Mutating a minibinder against N-acetylglutamate synthase

A phenylalanine on one of the target's helices, with two alanines close by, gives this site a distinctly hydrophobic patch. The target is N-acetylglutamate synthase from Rhodobacterales, possibly just one domain of it, and the binder has 80 residues. All structures here are predictions, and every outcome is computed from their interfaces rather than measured.

Target sequence: MSAAPGLTVAEAIDAADLDAVRDLCREYRAFLAALPAPDCDAVLHGYAPPVFDRLLDTLAQDHARPRGCLKLARQNGKPVGCGMARTLTPGVAEIKRLYVRPAARGTGTGRALMTALIDTCRTDGFARIVMDTGKPMAPAARLYLSLGFRTRGPYHDLPPDVAARMVFFEMDL

Starting binder: GDDDFLTEEELKEYKKDMKKLQDFLKKNFGDDIPDDPSKLTKEQREELKRLLRAVYSEQFGGPEPNLTDKNILFFAKLVQ

Predicted complex (target, then binder):
């Protein structure tokens, strides 16, 4: 599913892949933390530093096949993006931490990551995917809609002011 | 489409702004962007902020970050 020459997307398995995903997740969190308040508060909900460090420590376990998956995109061998999924409830996967580095935008990387996540969730027997994103990320929403996601209401408890700044999506598999 | 986030017009402007930023970084730092903001002149910091704002503008679909003297080198390194 590569859109640009030299683009690959694969399951993150070995230590180097997992370290690359951790670095990308740190980049993503740092970007979110630099957003003006209250947008940063909304998108960082649940990512307090001790919680986030533990998430990175258990990343491979929490996203192991077939109850989850963990994808790494490389452009000419260099890590440029990631995305992951895990079981939210029986039959339902949640996609989280879809991130593409700025230099790799416009190369098809986000679509390739999403396609790989969707295909893996379908293969592993999930009936539905859910995900959320912050409202300022409108171009990402265009991608999700083009892949067959539709908007929906919130699927997890959030403070009302956080939920108001988010958009929620679902796709039947 | 082969573009996962941006319209064709948005992508054209994004790539133009990205090239300006990358050219600035190469001219001023080559392949080795410093970690310490104090190694930048005031003129370099202000121009880097302007170039980063153009690339991270909300019109290109990403939330616009609060760029400070402390974090501009972090964002600059993401474009290499």

In the starting model, the binder's second and third helices and the loop between them cover the target's Phe31, Ala34 and Pro102. The binder's opening loop and first helix reach toward the target's Gly110 and Arg142. Each candidate carries one mutation in the binder and is compared with the reference, the best design so far, which at first is the starting binder.

Gln22 to Arg, in the first helix, scores level with the reference and is not kept. Both side chains only graze the target's Ala103. A few contacts shift elsewhere, but the new charge finds no partner, which suggests that this position is peripheral.

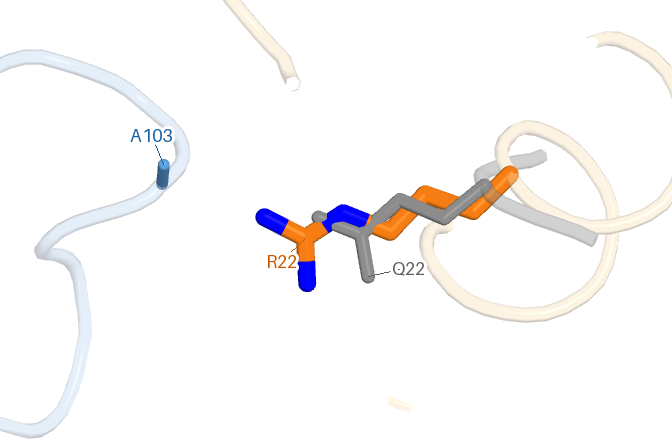
Gln22 to Arg beside the target's Ala103, with the old side chain in gray, the new one in orange and target residues in blue. Each close-up shows one of several predicted models, with close polar atoms joined by dashes; the text follows the consensus of the predictions, so the two can differ.

Leu78 to Ile, in the third helix, ranks higher and becomes the reference. Either residue lies against the target's Glu27 and Pro102. Elsewhere, the binder's Phe60 trades a backbone hydrogen bond to the target's Arg105 for contact with Phe31 and Met137. Isoleucine branches closer to the backbone and may seat the helices differently, though its own unchanged partners do not explain the gain.

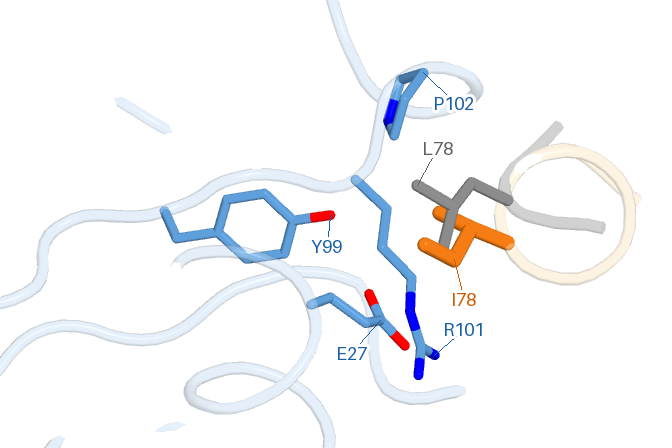
Leu78 to Ile, with the target's Glu27, Tyr99, Arg101 and Pro102.

Asn66 to Glu, in the loop after the second helix, is inferior by the score and is dropped. The backbone hydrogen bond to the target's Ala34 survives, and glutamate adds contact with Pro36. However, the binder's Asp4, Leu6 and Phe60 each lose a contact, so the local addition may come at a cost to the wider fit.

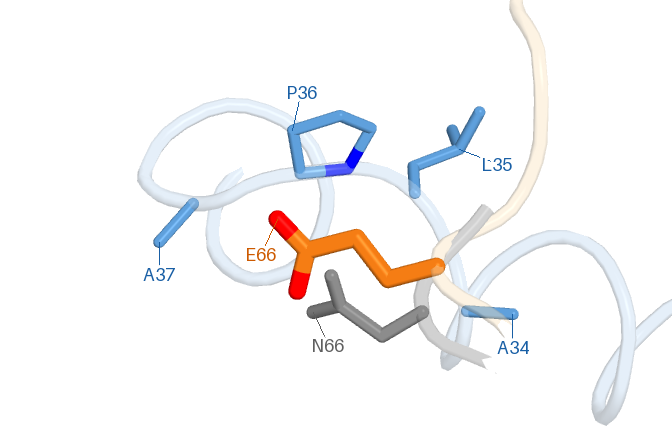
Asn66 to Glu, with the target's Ala34, Leu35, Pro36 and Ala37.

Glu10 to Gln, in the first helix, scores far below the reference and is discarded. Glutamate forms a salt bridge with the target's Arg142, whereas the glutamine version cannot be placed on the target with confidence. The two side chains are almost the same size, so the missing negative charge is the likely cause.

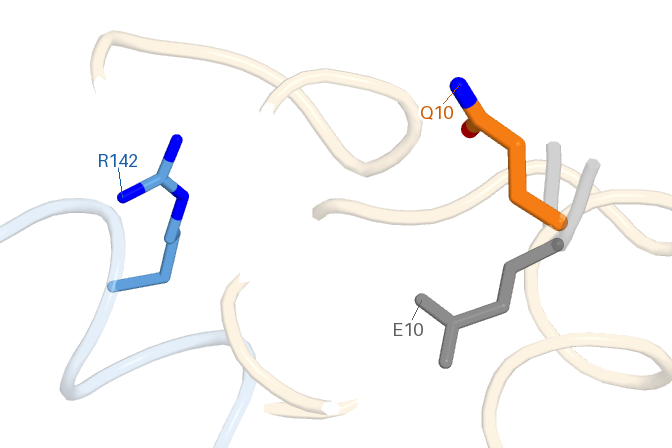
Glu10 to Gln, with the target's Arg142.

With Phe60 to Tyr, in the second helix, the ranking is essentially unchanged and the reference stays. Phenylalanine touches the target's Phe31 and Met137. Tyrosine gives up both, and its backbone hydrogen bonds to the target's Arg105. The binder's middle loop gains contacts while its opening loop loses some, and these changes may cancel.

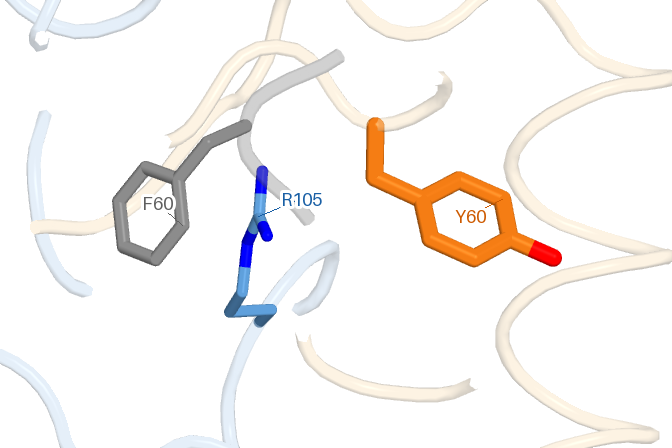
Phe60 to Tyr near the target's Arg105, with the old binder overlaid on the new pose.

Asp4 to Leu, in the opening loop, ranks far lower and is set aside. In the reference, aspartate touches the target's Leu143 and makes a salt bridge with Arg111. With leucine, no reliable binding arrangement is predicted. A hydrocarbon side chain can neither pair with arginine nor accept hydrogen bonds, which probably makes it unsuitable here.

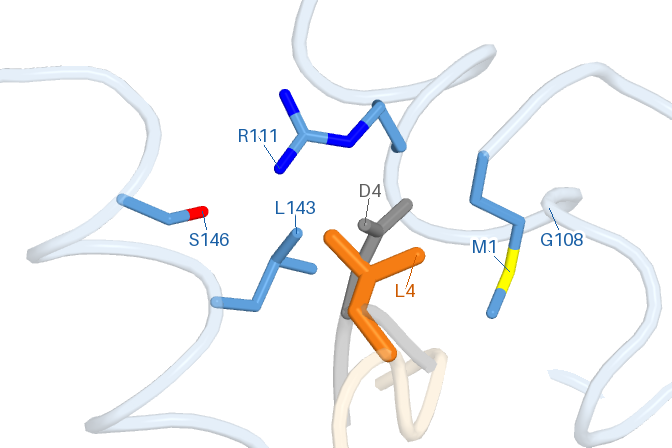
Asp4 to Leu, with the target's Met1, Gly108, Arg111, Leu143 and Ser146.

Pro63 to Val, in the middle loop, is superior by the score and is carried forward. Proline contacts the target's Pro36 and Pro136, while valine keeps only Pro36, and the binder's Asp4 loses some contact with the target's Arg111. These losses do not account for the improvement. Removing proline's ring may let the loop settle more comfortably.

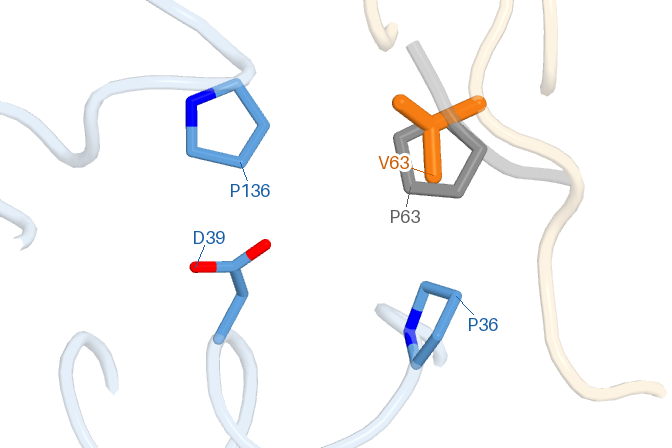
Pro63 to Val, with the target's Pro36, Asp39 and Pro136.

Phe74 to Tyr, in the third helix, ties with the reference, so phenylalanine remains. Both rings rest on the target's Glu27 and Ala30, and tyrosine adds a hydrogen bond to the backbone of Glu27. Such a bond may do little more than replace one with water.

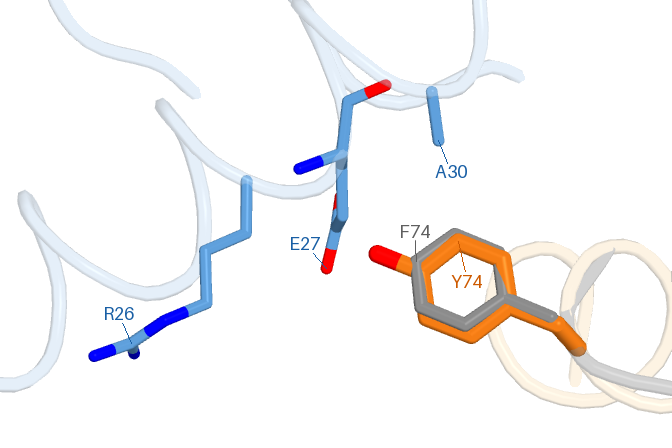
Phe74 to Tyr, with the target's Arg26, Glu27 and Ala30.

Phe60 to Met scores above the reference and takes its place. The ring lies against the target's Phe31, Leu35 and Met137, and methionine keeps the first two while exchanging Met137 for Ala34. A flexible chain may fit this hydrophobic patch more easily than the rigid ring of phenylalanine or tyrosine.

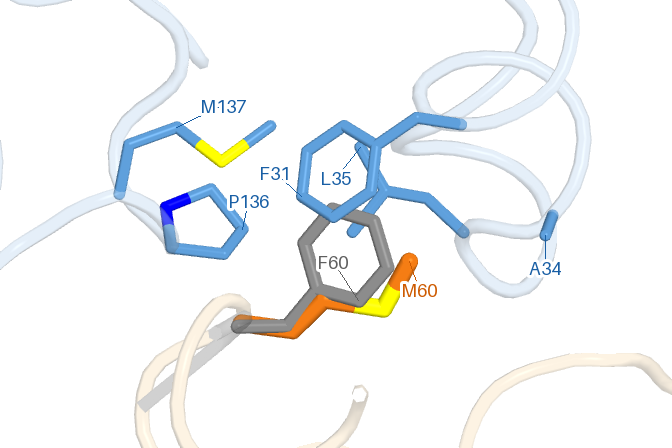
Phe60 to Met, with the target's Phe31, Ala34, Leu35, Pro136 and Met137.

Glu10 to Phe ranks lower and is not adopted. The salt bridge to the target's Arg142 disappears, and the ring only brushes Arg105. The binder's Phe5 now touches the target's Arg142 but loses its backbone hydrogen bond to it. As with glutamine, losing the charge seems costly, although the contacts do not show why the penalty is smaller here.

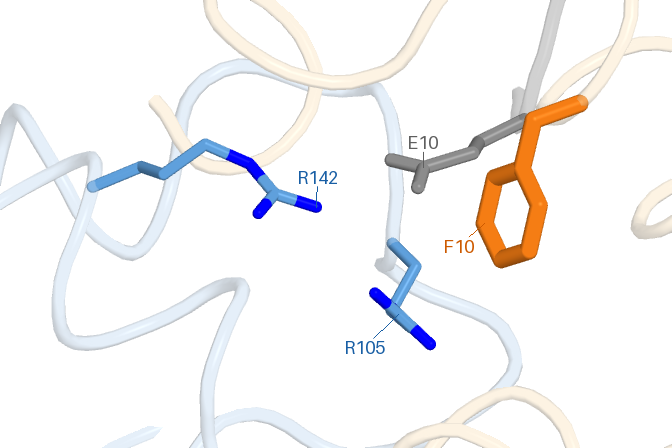
Glu10 to Phe, with the target's Arg105 and Arg142.

Met60 to Ala scores about the same, and methionine is retained. Alanine gives up the target's Phe31, Ala34 and Leu35 and touches Met137, while the binder's Met18 and Pro65 gain contacts. Since so small a residue does as well, methionine's advantage over phenylalanine may owe more to removing the ring than to its own packing.

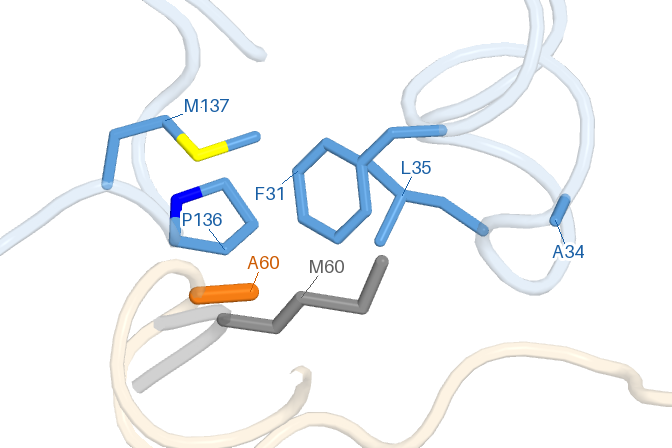
Met60 to Ala, with the target's Phe31, Ala34, Leu35, Pro136 and Met137.

Pro65 to Leu, in the middle loop, falls below the reference and is dropped. Proline hardly reaches the target's Ala34, whereas leucine lies against Phe31, Ala34 and Leu35. The binder's Met60, which uses the same patch, loses its contact with Ala34. Leucine may crowd it, or the loop may need proline's stiffness at this position.

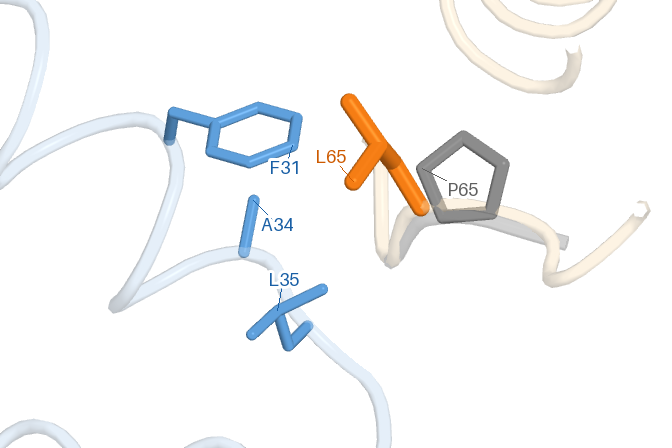
Pro65 to Leu, with the target's Phe31, Ala34 and Leu35.

Gln59 to Leu, in the second helix, ranks higher and is the new reference. Leucine keeps glutamine's contacts with the target's Phe31 and Arg105 and adds Pro102, though the binder's Phe5, Leu6 and Tyr14 each lose a contact. A nonpolar side chain plausibly suits the space between an aromatic ring and a proline better than an amide does.

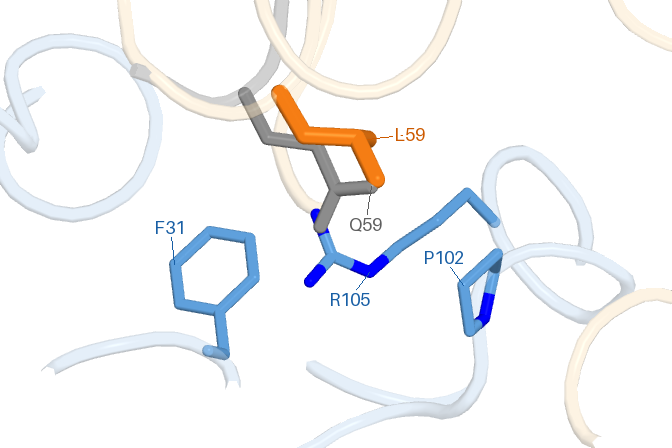
Gln59 to Leu, with the target's Phe31, Pro102 and Arg105.

Phe75 to Tyr, in the third helix, proves inferior by the score and is left out. Phenylalanine contacts the target's Ala30, Phe31 and Ala34. Tyrosine hydrogen bonds to the backbone of Ala30 but loses Phe31, and the binder's Tyr56 and Phe74 also lose contacts. Accommodating the hydroxyl may pull the ring out of its hydrophobic seat.

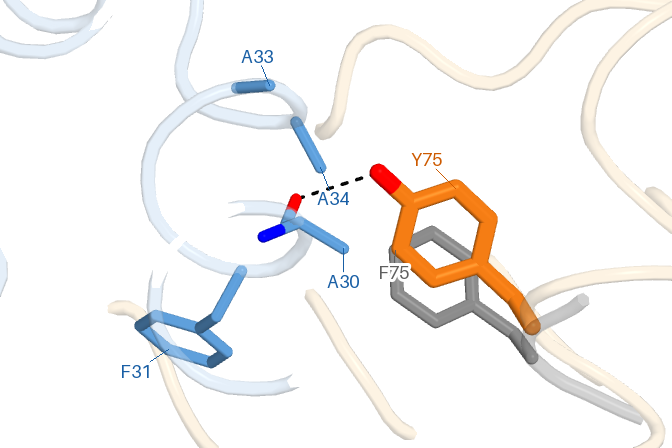
Phe75 to Tyr, with the target's Ala30, Phe31, Ala33 and Ala34.

Asn66 to Phe scores below the reference, and asparagine stays. The backbone hydrogen bond to the target's Ala34 persists, but other contact with that residue is lost, and new contacts from the binder's Phe5 and Gly61 do not compensate. Both glutamate and phenylalanine keep the bond yet rank lower, so asparagine may help by favoring the loop's shape.

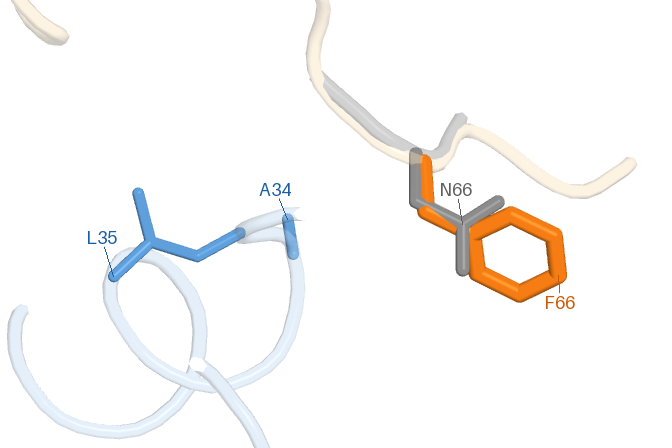
Asn66 to Phe, with the target's Ala34 and Leu35.

The best design combines Gln59 to Leu, Phe60 to Met, Pro63 to Val and Leu78 to Ile. It ranks far higher than the starting binder, and its interface is predicted with confidence.

Final binder: GDDDFLTEEELKEYKKDMKKLQDFLKKNFGDDIPDDPSKLTKEQREELKRLLRAVYSELMGGVEPNLTDKNILFFAKIVQ

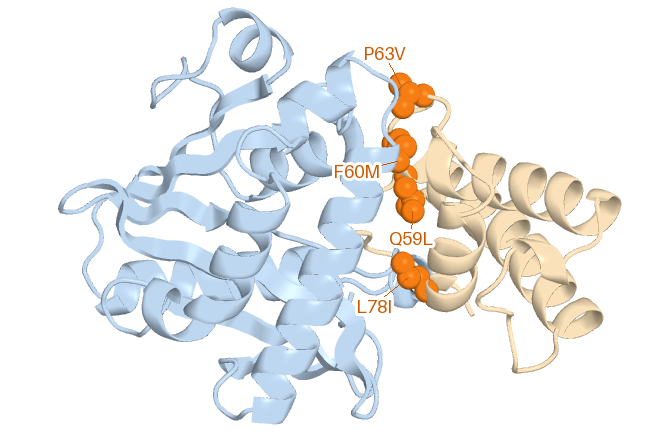
The final complex, with the target in pale blue, the binder in pale orange and the side chains that differ from the start as orange spheres.

The predictions favor a binder with acidic residues at positions 4 and 10. In the final model, Asp4 hydrogen bonds to the backbone of the target's Thr109 and Gly110, and Glu10 pairs with the target's Arg142. They also favor nonpolar cover for the target's Phe31, Ala34 and Pro102, supplied by the binder's Leu59, Phe75 and Ile78 alongside the untested Tyr56. Position 60 does best with methionine or alanine, and the middle loop with Val63, Pro65 and Asn66, while positions 22 and 74 tolerate the mutations tried. For predicted binding, avoid neutralizing either acid, adding a hydroxyl at position 75, or enlarging the residues at 65 and 66.